Engineer: Which surface does this 64-residue minibinder cover on its target, a bacterial phospholipase D?

The target sequence is: MKNLATWLLAAAFTTAALPAFAVEPSVQVGYSPEGSARVLVLSAIDSAKTSIRMMAYSFTAPDIMKALVAAKKRGVDVKIVIDERGNTGRASIAAMNYIANSGIPLRTDSDFPIQHDKVIIVDNVTVETGSFNFTKAAETKNSENAVVIWNMPKLAESFLEHWQDRWNRGRDYRSSY

The starting binder is: SPVDRLSPDDRHFLRFIEVLMDIIRRGGTDKELGADDDDPSPDDAERLAAYLAELEAYRRALLA

A model of the two together, with the target as the first chain:
């Protein structure tokens, strides 16, 4: 039998520094109008445990808005910045009012001709991006791509700096009812 | 009233989907539903009818 003292030293050091398994990065893609882009975008929102930081152009899809409110109800820290000029119509205002009335901080950005980003940053480690506006047309009509890059903290950090800049330019949105 | 039994969030969602339903019922198109200004495709009446039916199902589920 090997010495008990040698085993005890190794066990004490190993137990004090229990390894955390790193989650491997992965990438998924979905397409519209086939339906896999919608499913993937909703999957990213539904996976959120701690935070969502979102940028949008057109912002109207009821299933996506409901998923964001469900995340807020789970205790996820949700903050959203959208293009101002692209969201002045009845459908956009109704979606914005739903989001704002749920207690989700929402801002509009008018510093650019268009804030054309369609980005969801989840738990500071995951990024959803692509062509997919958060609209019914993007779900069922347009040719779209959506990509989720899972568990890439350095990429998510880069997107968070971008998100933070647009958020800082933004104006707080108050529900009109 | 069934509306009075709803949570605040469900009342706000109901109001949101009722705006979308009103747009479609008045002959509104994807542009009025938040499509880009550079989306020139003709509206698909079958797709918009399916969308209206989906919104009506949301409303029925909320008020059940």
């Amino acid at each position: 039998m090997k010495n008990l003292a040698t085993w005890l030293l190794a066990a004490a050091f190993t137990t004090a520094a229990l390894p955390a398994f790193a989650v491997e990065p992965s990438v998924q893609v979905g397409y519209s109008p086939e339906g896999s882009a919608r499913v993937l975008v909703l999957s990213a929102i539904d996976s959120a445990k701690t935070s969502i930081r979102m940028m949008a152009y057109s912002f109207t899809a009821p299933d996506i808005m409901k998923a964001l409110v469900a995340a807020k109800k789970r205790g996820v820290d949700v903050k959203i910045v959208i293009d101002e000029r692209g969201n002045t119509g009845r459908a956009s205002i109704a979606a914005m009012n739903y989001i704002a009335n749920s207690g989700i901080p929402l801002r509009t950005d008018s510093d650019f001709p268009i804030q054309h980003d369609k980005v969801i940053i989840v738990d500071n480690v995951t990024v959803e991006t692509g062509s997919f506006n958060f609209t019914k047309a993007a779900e069922t009509k347009n040719s779209e791509n959506a990509v989720v890059i899972w568990n890439m903290p350095k990429l998510a950090e880069s997107f968070l700096e971008h998100w933070q800049d647009r958020w800082n330019r933004g104006r707080d949105y108050r529900s009109s009812y | 009233s069934p509306v009075d039994r709803l949570s605040p969030d469900d009342r706000h969602f109901l109001r949101f989907i009722e705006v979308l339903m009103d747009i479609i019922r008045r002959g509104g198109t994807d542009k009025e539903l938040g499509a880009d200004d550079d989306d020139p495709s003709p509206d698909d009446a079958e797709r918009l009818a399916a969308y209206l039916a989906e919104l009506e199902a949301y409303r029925r589920a909320l008020l059940a």

Analyst: Its first helix lies across a largely nonpolar patch formed by the target's Pro62, Met65, Ala91, Ala94, Ala95 and Tyr98, with lysines and an arginine around the rim. A long loop follows the target's Tyr57, Ser58 and Thr60, and the second helix reaches the target's Lys136 and Lys141. All structures and outcomes here are computed rather than measured.

Engineer: Binder Phe16, in the first helix, sits against target Pro62, Met65, Ala94, Ala95 and Tyr98. Does the F16W variant still hold on as well as before?

Analyst: No, it is predicted to hold on less well. Tryptophan keeps those neighbors and adds target Thr60 and Ala61, but contacts shift along the helix, with binder Ile23 leaving target Arg90. The larger ring may push the helix out of its seat, so Phe16 stays.

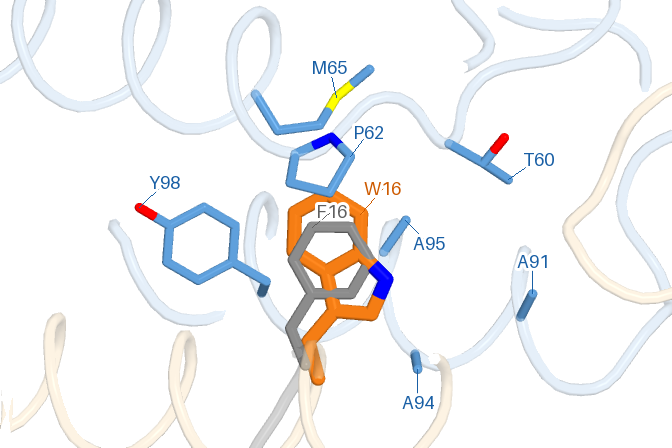
F16W among target residues including Pro62, Met65 and Tyr98, with the old side chain gray, the new one orange and the target's residues blue. Here and below, any dashes link polar atoms that lie close in one sampled model; the description keeps to bonds found in a majority of the models.

Engineer: One turn along, binder Val19 touches target Arg90 and Ala94. Should I expect V19D to boost binding?

Analyst: No, expect essentially no change. Aspartate keeps the contact with Ala94, but loses Arg90 and forms no salt bridge with it. A nonpolar side chain seems optional here. The starting sequence remains the best design so far.

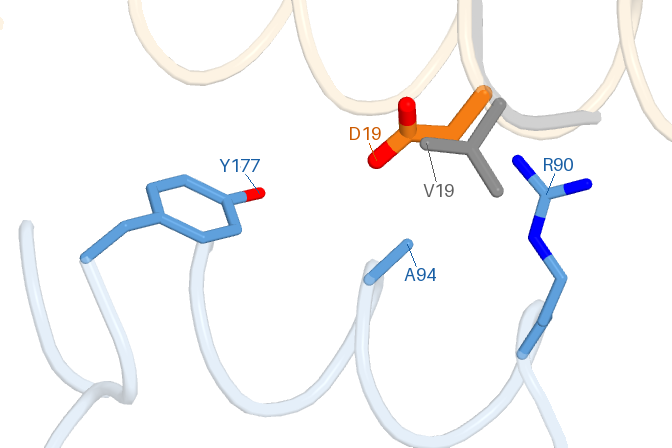
V19D beside target Arg90, Ala94 and Tyr177.

Engineer: Asp10, early in the binder's first helix, only grazes target Lys66. Any binding benefit from D10E?

Analyst: No predicted benefit, and no harm. Despite its longer reach, glutamate finds no lasting partner, which suggests that this position contributes little to the interface. Asp10 stays.

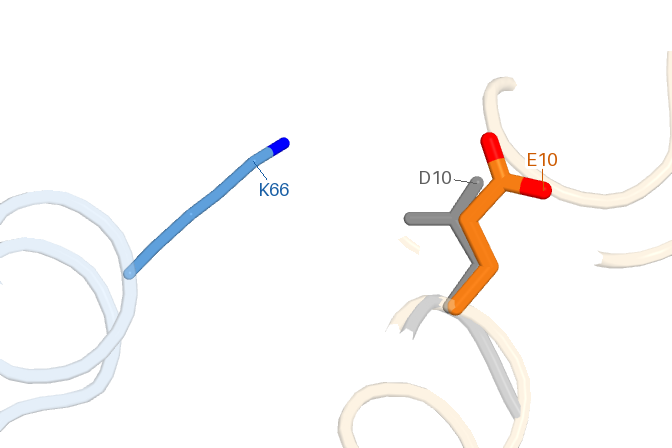
D10E near target Lys66.

Engineer: Phe13, in the same helix, rests on target Pro62, Lys66 and Tyr98. Tighter or looser binding after F13L?

Analyst: Tighter, by prediction. Leucine gives up Pro62 while keeping Lys66 and Tyr98, and binder His12 gains a hydrogen bond to target Asn101. A smaller nonpolar side chain may let this end of the helix settle more comfortably. F13L is carried forward.

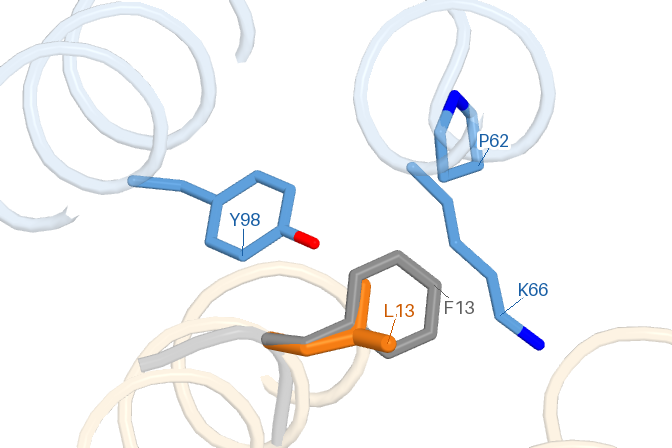
F13L with target Pro62, Lys66 and Tyr98.

Engineer: In that design, binder Asp9, near the start of the helix, touches target Val69 and forms a salt bridge with target Lys73. Is D9W harmful or helpful to the complex?

Analyst: Harmful, by a large predicted margin. Tryptophan touches target Val69, Lys72, Lys73 and Ser102, but the salt bridge disappears, as does the bond from binder His12 to target Asn101. A bulky neutral ring probably suits this positively charged edge much less than a small acid does. Asp9 stays.

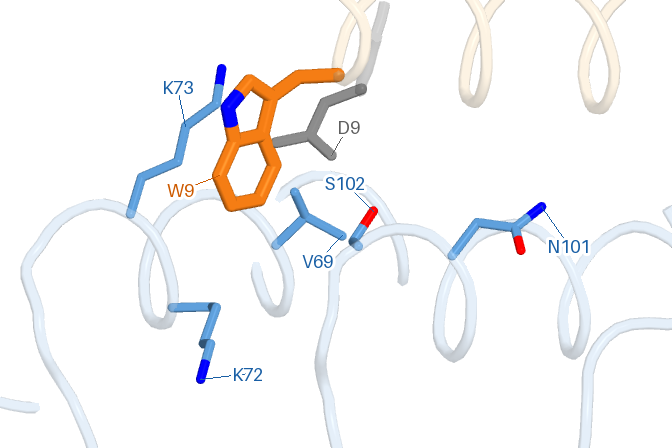
D9W among target Val69, Lys72, Lys73, Asn101 and Ser102.

Engineer: In the binder's loop, Asp30 touches target Ala137 and pairs with the charge of target Lys141. Could D30F give the binder a tighter hold?

Analyst: Yes, a tighter hold is predicted. Phenylalanine lies against both residues, plausibly covering alanine's methyl group and lysine's hydrocarbon stem. Binder Asp38 gains a salt bridge to Lys141, which may make up for the lost one, and binder Asp36 gains a hydrogen bond to target Tyr57. The best design so far now carries F13L/D30F.

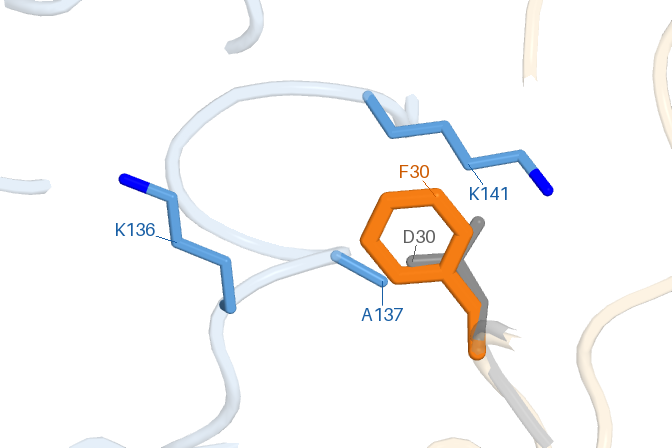
D30F beside target Lys136, Ala137 and Lys141.

Engineer: Glu32, also in that loop, just brushes target Ala91. Does the E32H variant hold on as well as before?

Analyst: Yes, just as well in the prediction. Histidine makes the same marginal contact, so the negative charge here seems to matter little. The replacement is not kept.

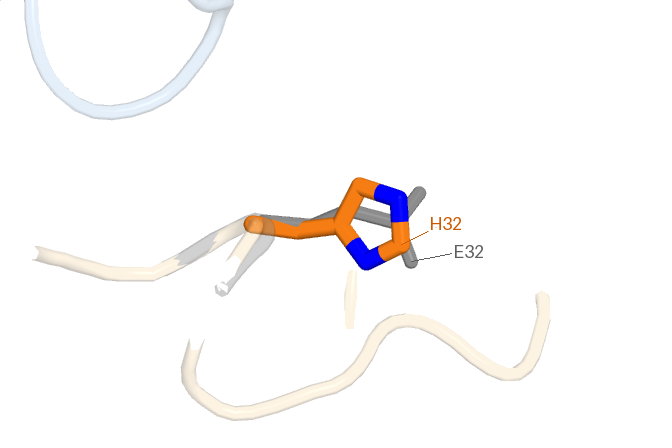
E32H, with no target residue close enough to be drawn.

Engineer: Back in the first helix, binder Leu20 meets target Pro62 and Ala91. Should I expect L20I to boost binding?

Analyst: No, expect about the same. Isoleucine, which branches closer to the backbone, keeps Ala91 but loses Pro62, and binder His12 loses its hydrogen bond to target Asn101. The remaining nonpolar contact apparently suffices. Leu20 stays.

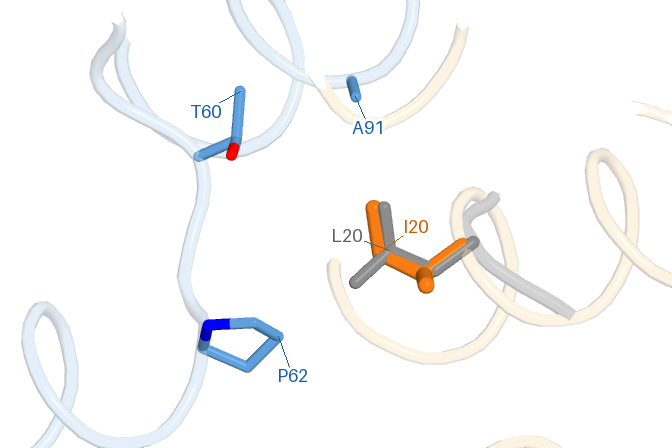
L20I with target Thr60, Pro62 and Ala91.

Engineer: Binder Val19 still lies against target Arg90 and Ala94. Any binding benefit from V19F?

Analyst: None. It's a predicted liability. The ring touches the same two residues, while binder His12 loses its bond to target Asn101 and binder Asp38 its salt bridge to target Lys141. Since aspartate is tolerated here, bulk is the likelier problem. Val19 stays.

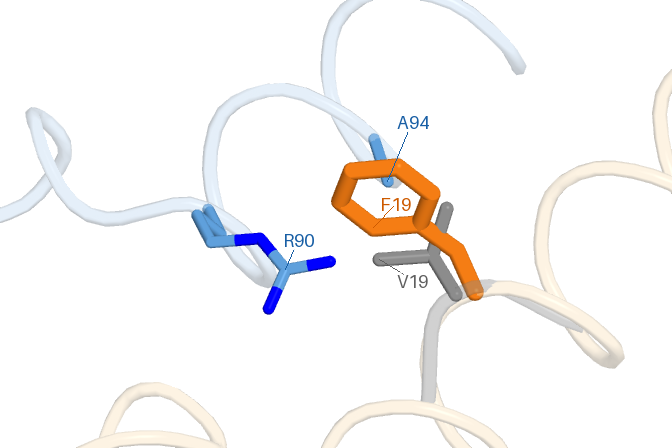
V19F against target Arg90 and Ala94.

Engineer: Binder Leu33, in the loop, makes a backbone hydrogen bond to target Thr60. Tighter or looser after L33Q?

Analyst: Far looser, as modelled. Glutamine only skims target Tyr57 and Arg85, and the Thr60 bond is gone. Binder Gly34 also loses target Ser58, and binder Phe30 leaves target Ala137 and Lys141. New hydrogen bonds elsewhere in the loop do not compensate. Leucine may hold the loop in shape, even though its bond to the target uses the backbone, and it is retained.

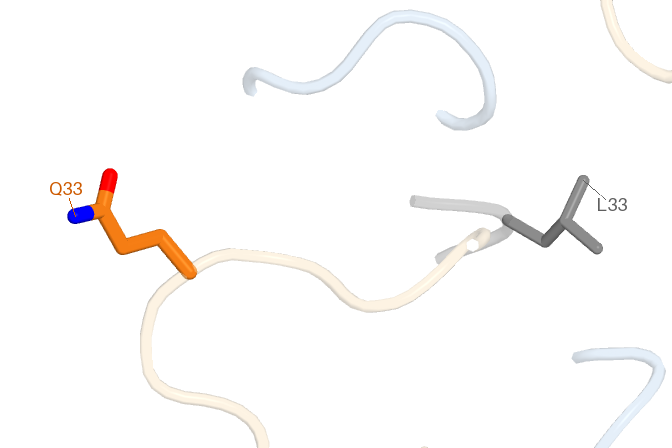
L33Q, with the old binder laid onto the new pose and no target residue close enough to be drawn.

Engineer: Binder Arg5, ahead of the first helix, has no stable contact with the target. Is R5Q harmful or helpful?

Analyst: Neither; the prediction is roughly neutral. Glutamine finds no partner either, probably because this position lies outside the interface. Arg5 stays.

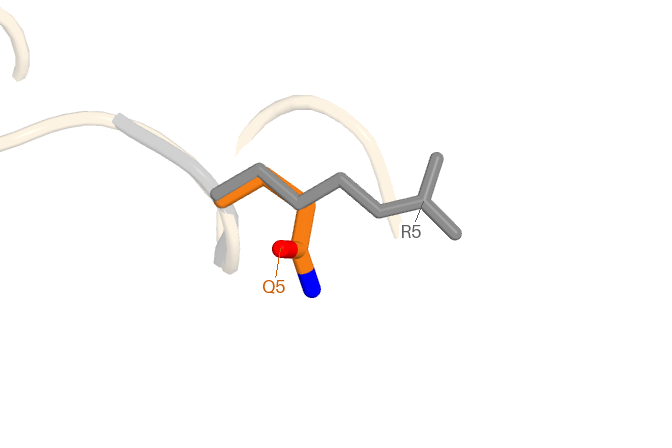
R5Q, with no target residue near enough to show.

Engineer: Glu18, in the binder's first helix, also lacks a regular partner on the target. Could E18D tighten the hold?

Analyst: No, the modelled hold stays similar. The shorter acid remains unengaged. Binder Asp36 loses its hydrogen bond to target Tyr57, which suggests that bond is dispensable. Glu18 stays.

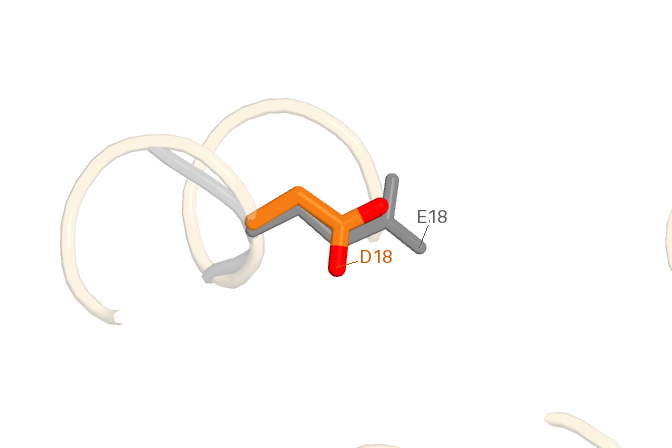
E18D, with no target residue within drawing distance.

Engineer: Gly34, in the binder's loop, bonds through its backbone to target Ser58. Does the G34Y variant still hold on as well?

Analyst: No, its predicted hold is weaker. Tyrosine keeps that bond and reaches target Thr135, Lys136 and Ala137. However, binder Leu33 loses its bond to target Thr60, and binder Phe30 loses Ala137. Making room for the ring probably disturbs the loop, so the replacement is dropped.

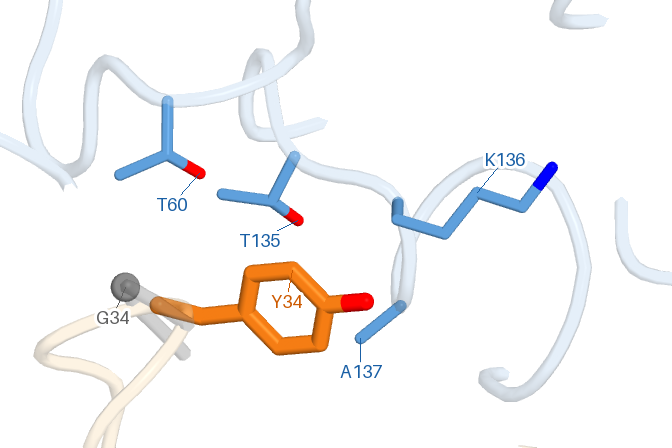
G34Y among target Thr60, Thr135, Lys136 and Ala137.

Engineer: Further along the loop, binder Asp39 makes a backbone hydrogen bond to target Lys141. Should I expect a boost from D39V?

Analyst: Yes, a boost is predicted. Valine keeps that bond, while binder Asp36 gains a backbone bond to target Ser58 and binder Asp44 settles against Lys141. Valine adds no contact of its own, so the effect may be indirect, through a stiffer loop or less repulsion within a run of aspartates. The best design so far becomes F13L/D30F/D39V.

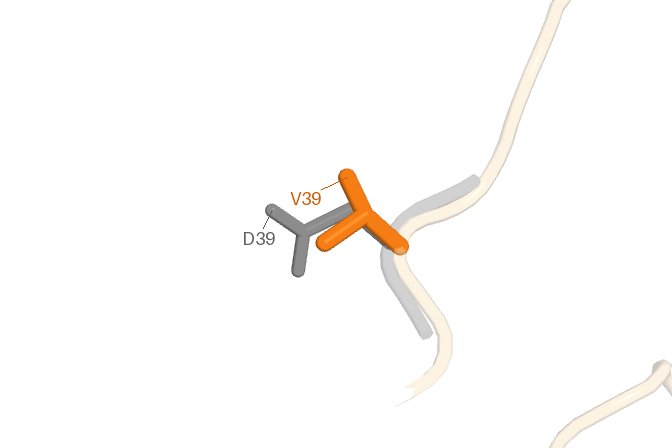
D39V, with no target residue close enough to be drawn.

Engineer: In this design, binder Gly34 still bonds to target Ser58. Tighter or looser after G34T?

Analyst: Looser, the prediction says. Threonine touches target Thr135, Lys136 and Ala137, but its backbone bond goes to target Thr60 instead. Binder Asp36 also loses its packing against target Tyr57 and its bond to Ser58. Both a small and a large side chain fare worse, so the loop probably needs glycine's compactness or backbone freedom. Gly34 stays.

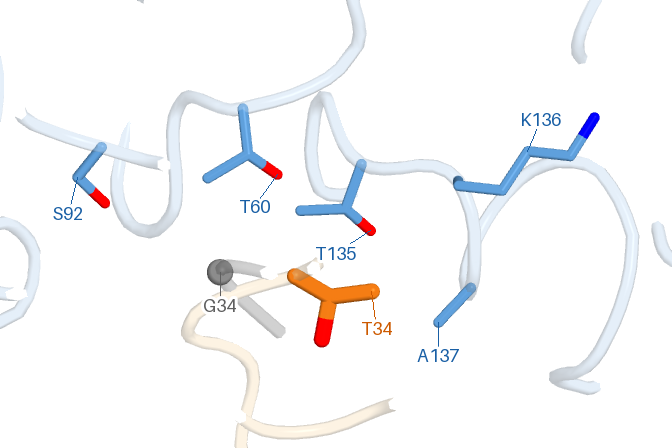
G34T with target Thr60, Ser92, Thr135, Lys136 and Ala137.

Engineer: That loop's Asp36 leans on target Tyr57 and hydrogen-bonds to it, besides its backbone bond to target Ser58. Is D36H harmful or helpful?

Analyst: Neither; it is computed to be roughly neutral. Histidine loses both bonds but still touches Tyr57, and it meets target Gly86 and bonds to its backbone. One set of contacts seems to substitute for the other. Asp36 stays.

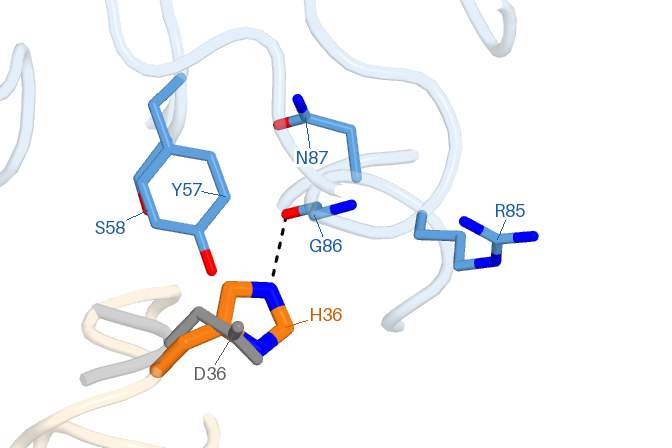
D36H near target Tyr57, Ser58, Arg85, Gly86 and Asn87.

Engineer: In the second helix, binder Tyr51 rests against target Pro62 and Lys136. Could Y51F give a tighter hold?

Analyst: No, the expected hold stays similar. Phenylalanine keeps both contacts, suggesting that the ring does the work and the hydroxyl adds little. A few contacts shift elsewhere with no clear net effect, and Tyr51 stays.

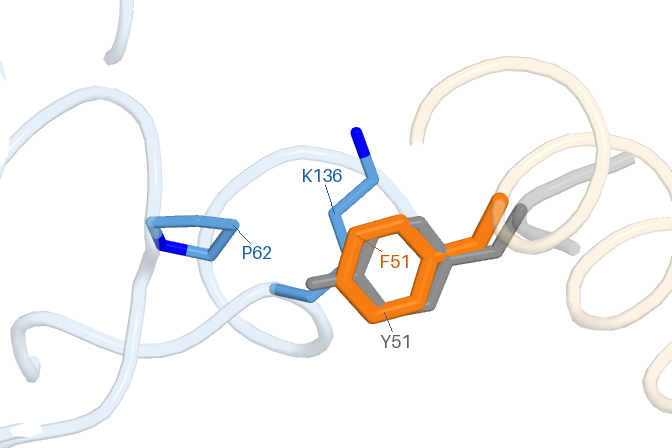
Y51F with target Pro62 and Lys136.

Engineer: Binder Glu54, in the same helix, forms a salt bridge with target Lys136. Does the E54D variant hold on as well as before?

Analyst: Yes, it is predicted to do just as well. The shorter aspartate hardly reaches Lys136, so that bridge probably contributes little, as is common for charge pairs exposed to water. Glu54 stays.

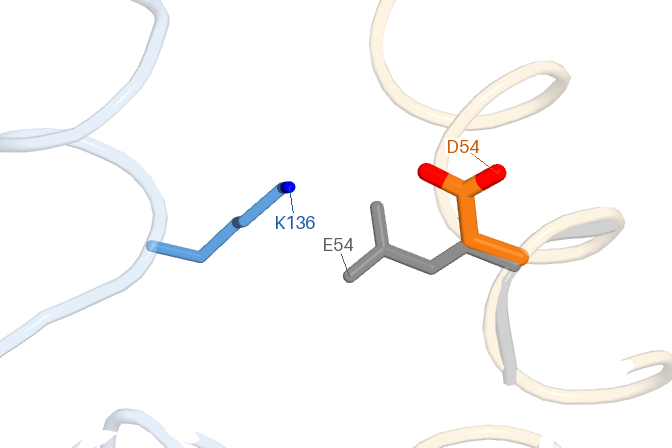
E54D near target Lys136.

Engineer: Which design comes out best overall?

Analyst: F13L/D30F/D39V, which is predicted to bind far better than the starting design and has a confidently modelled interface.

Its sequence is: SPVDRLSPDDRHLLRFIEVLMDIIRRGGTFKELGADDDVPSPDDAERLAAYLAELEAYRRALLA

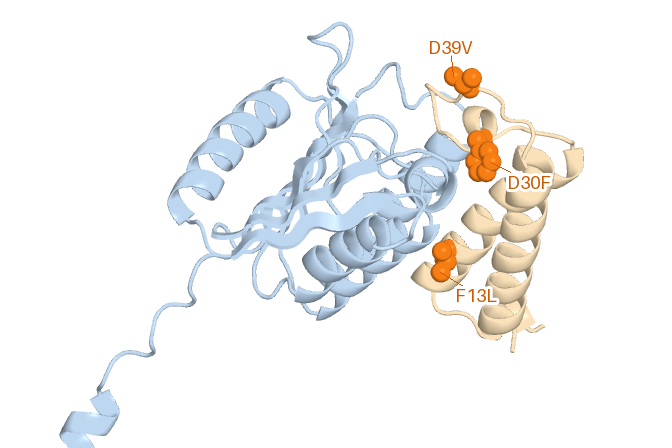
The whole final complex, with the target pale blue, the binder pale orange and the side chains changed by F13L/D30F/D39V as orange spheres.

Engineer: So what does this target want from a binder?

Analyst: The predictions favor a first helix whose nonpolar side chains fit without crowding. Binder Phe16 covers the patch between target Pro62 and Tyr98, flanked by leucine at 13, leucine or isoleucine at 20, and a small residue at 19. Aspartate at binder position 9 suits target Lys73.

In the binder's loop, they favor Leu33 and Gly34, whose backbones bond to target Thr60 and Ser58, along with phenylalanine at 30 against target Ala137 and Lys141, and valine at 39. In the second helix, either tyrosine or phenylalanine serves at 51. Binder positions 5, 10, 18, 32, 36 and 54 tolerate the replacements tried.

They argue against tryptophan at binder position 9 or 16, phenylalanine at 19, glutamine at 33 and adding a side chain at 34. Several of those replacements touch more of the target yet weaken predicted binding, so an added contact has to be weighed against what it displaces elsewhere.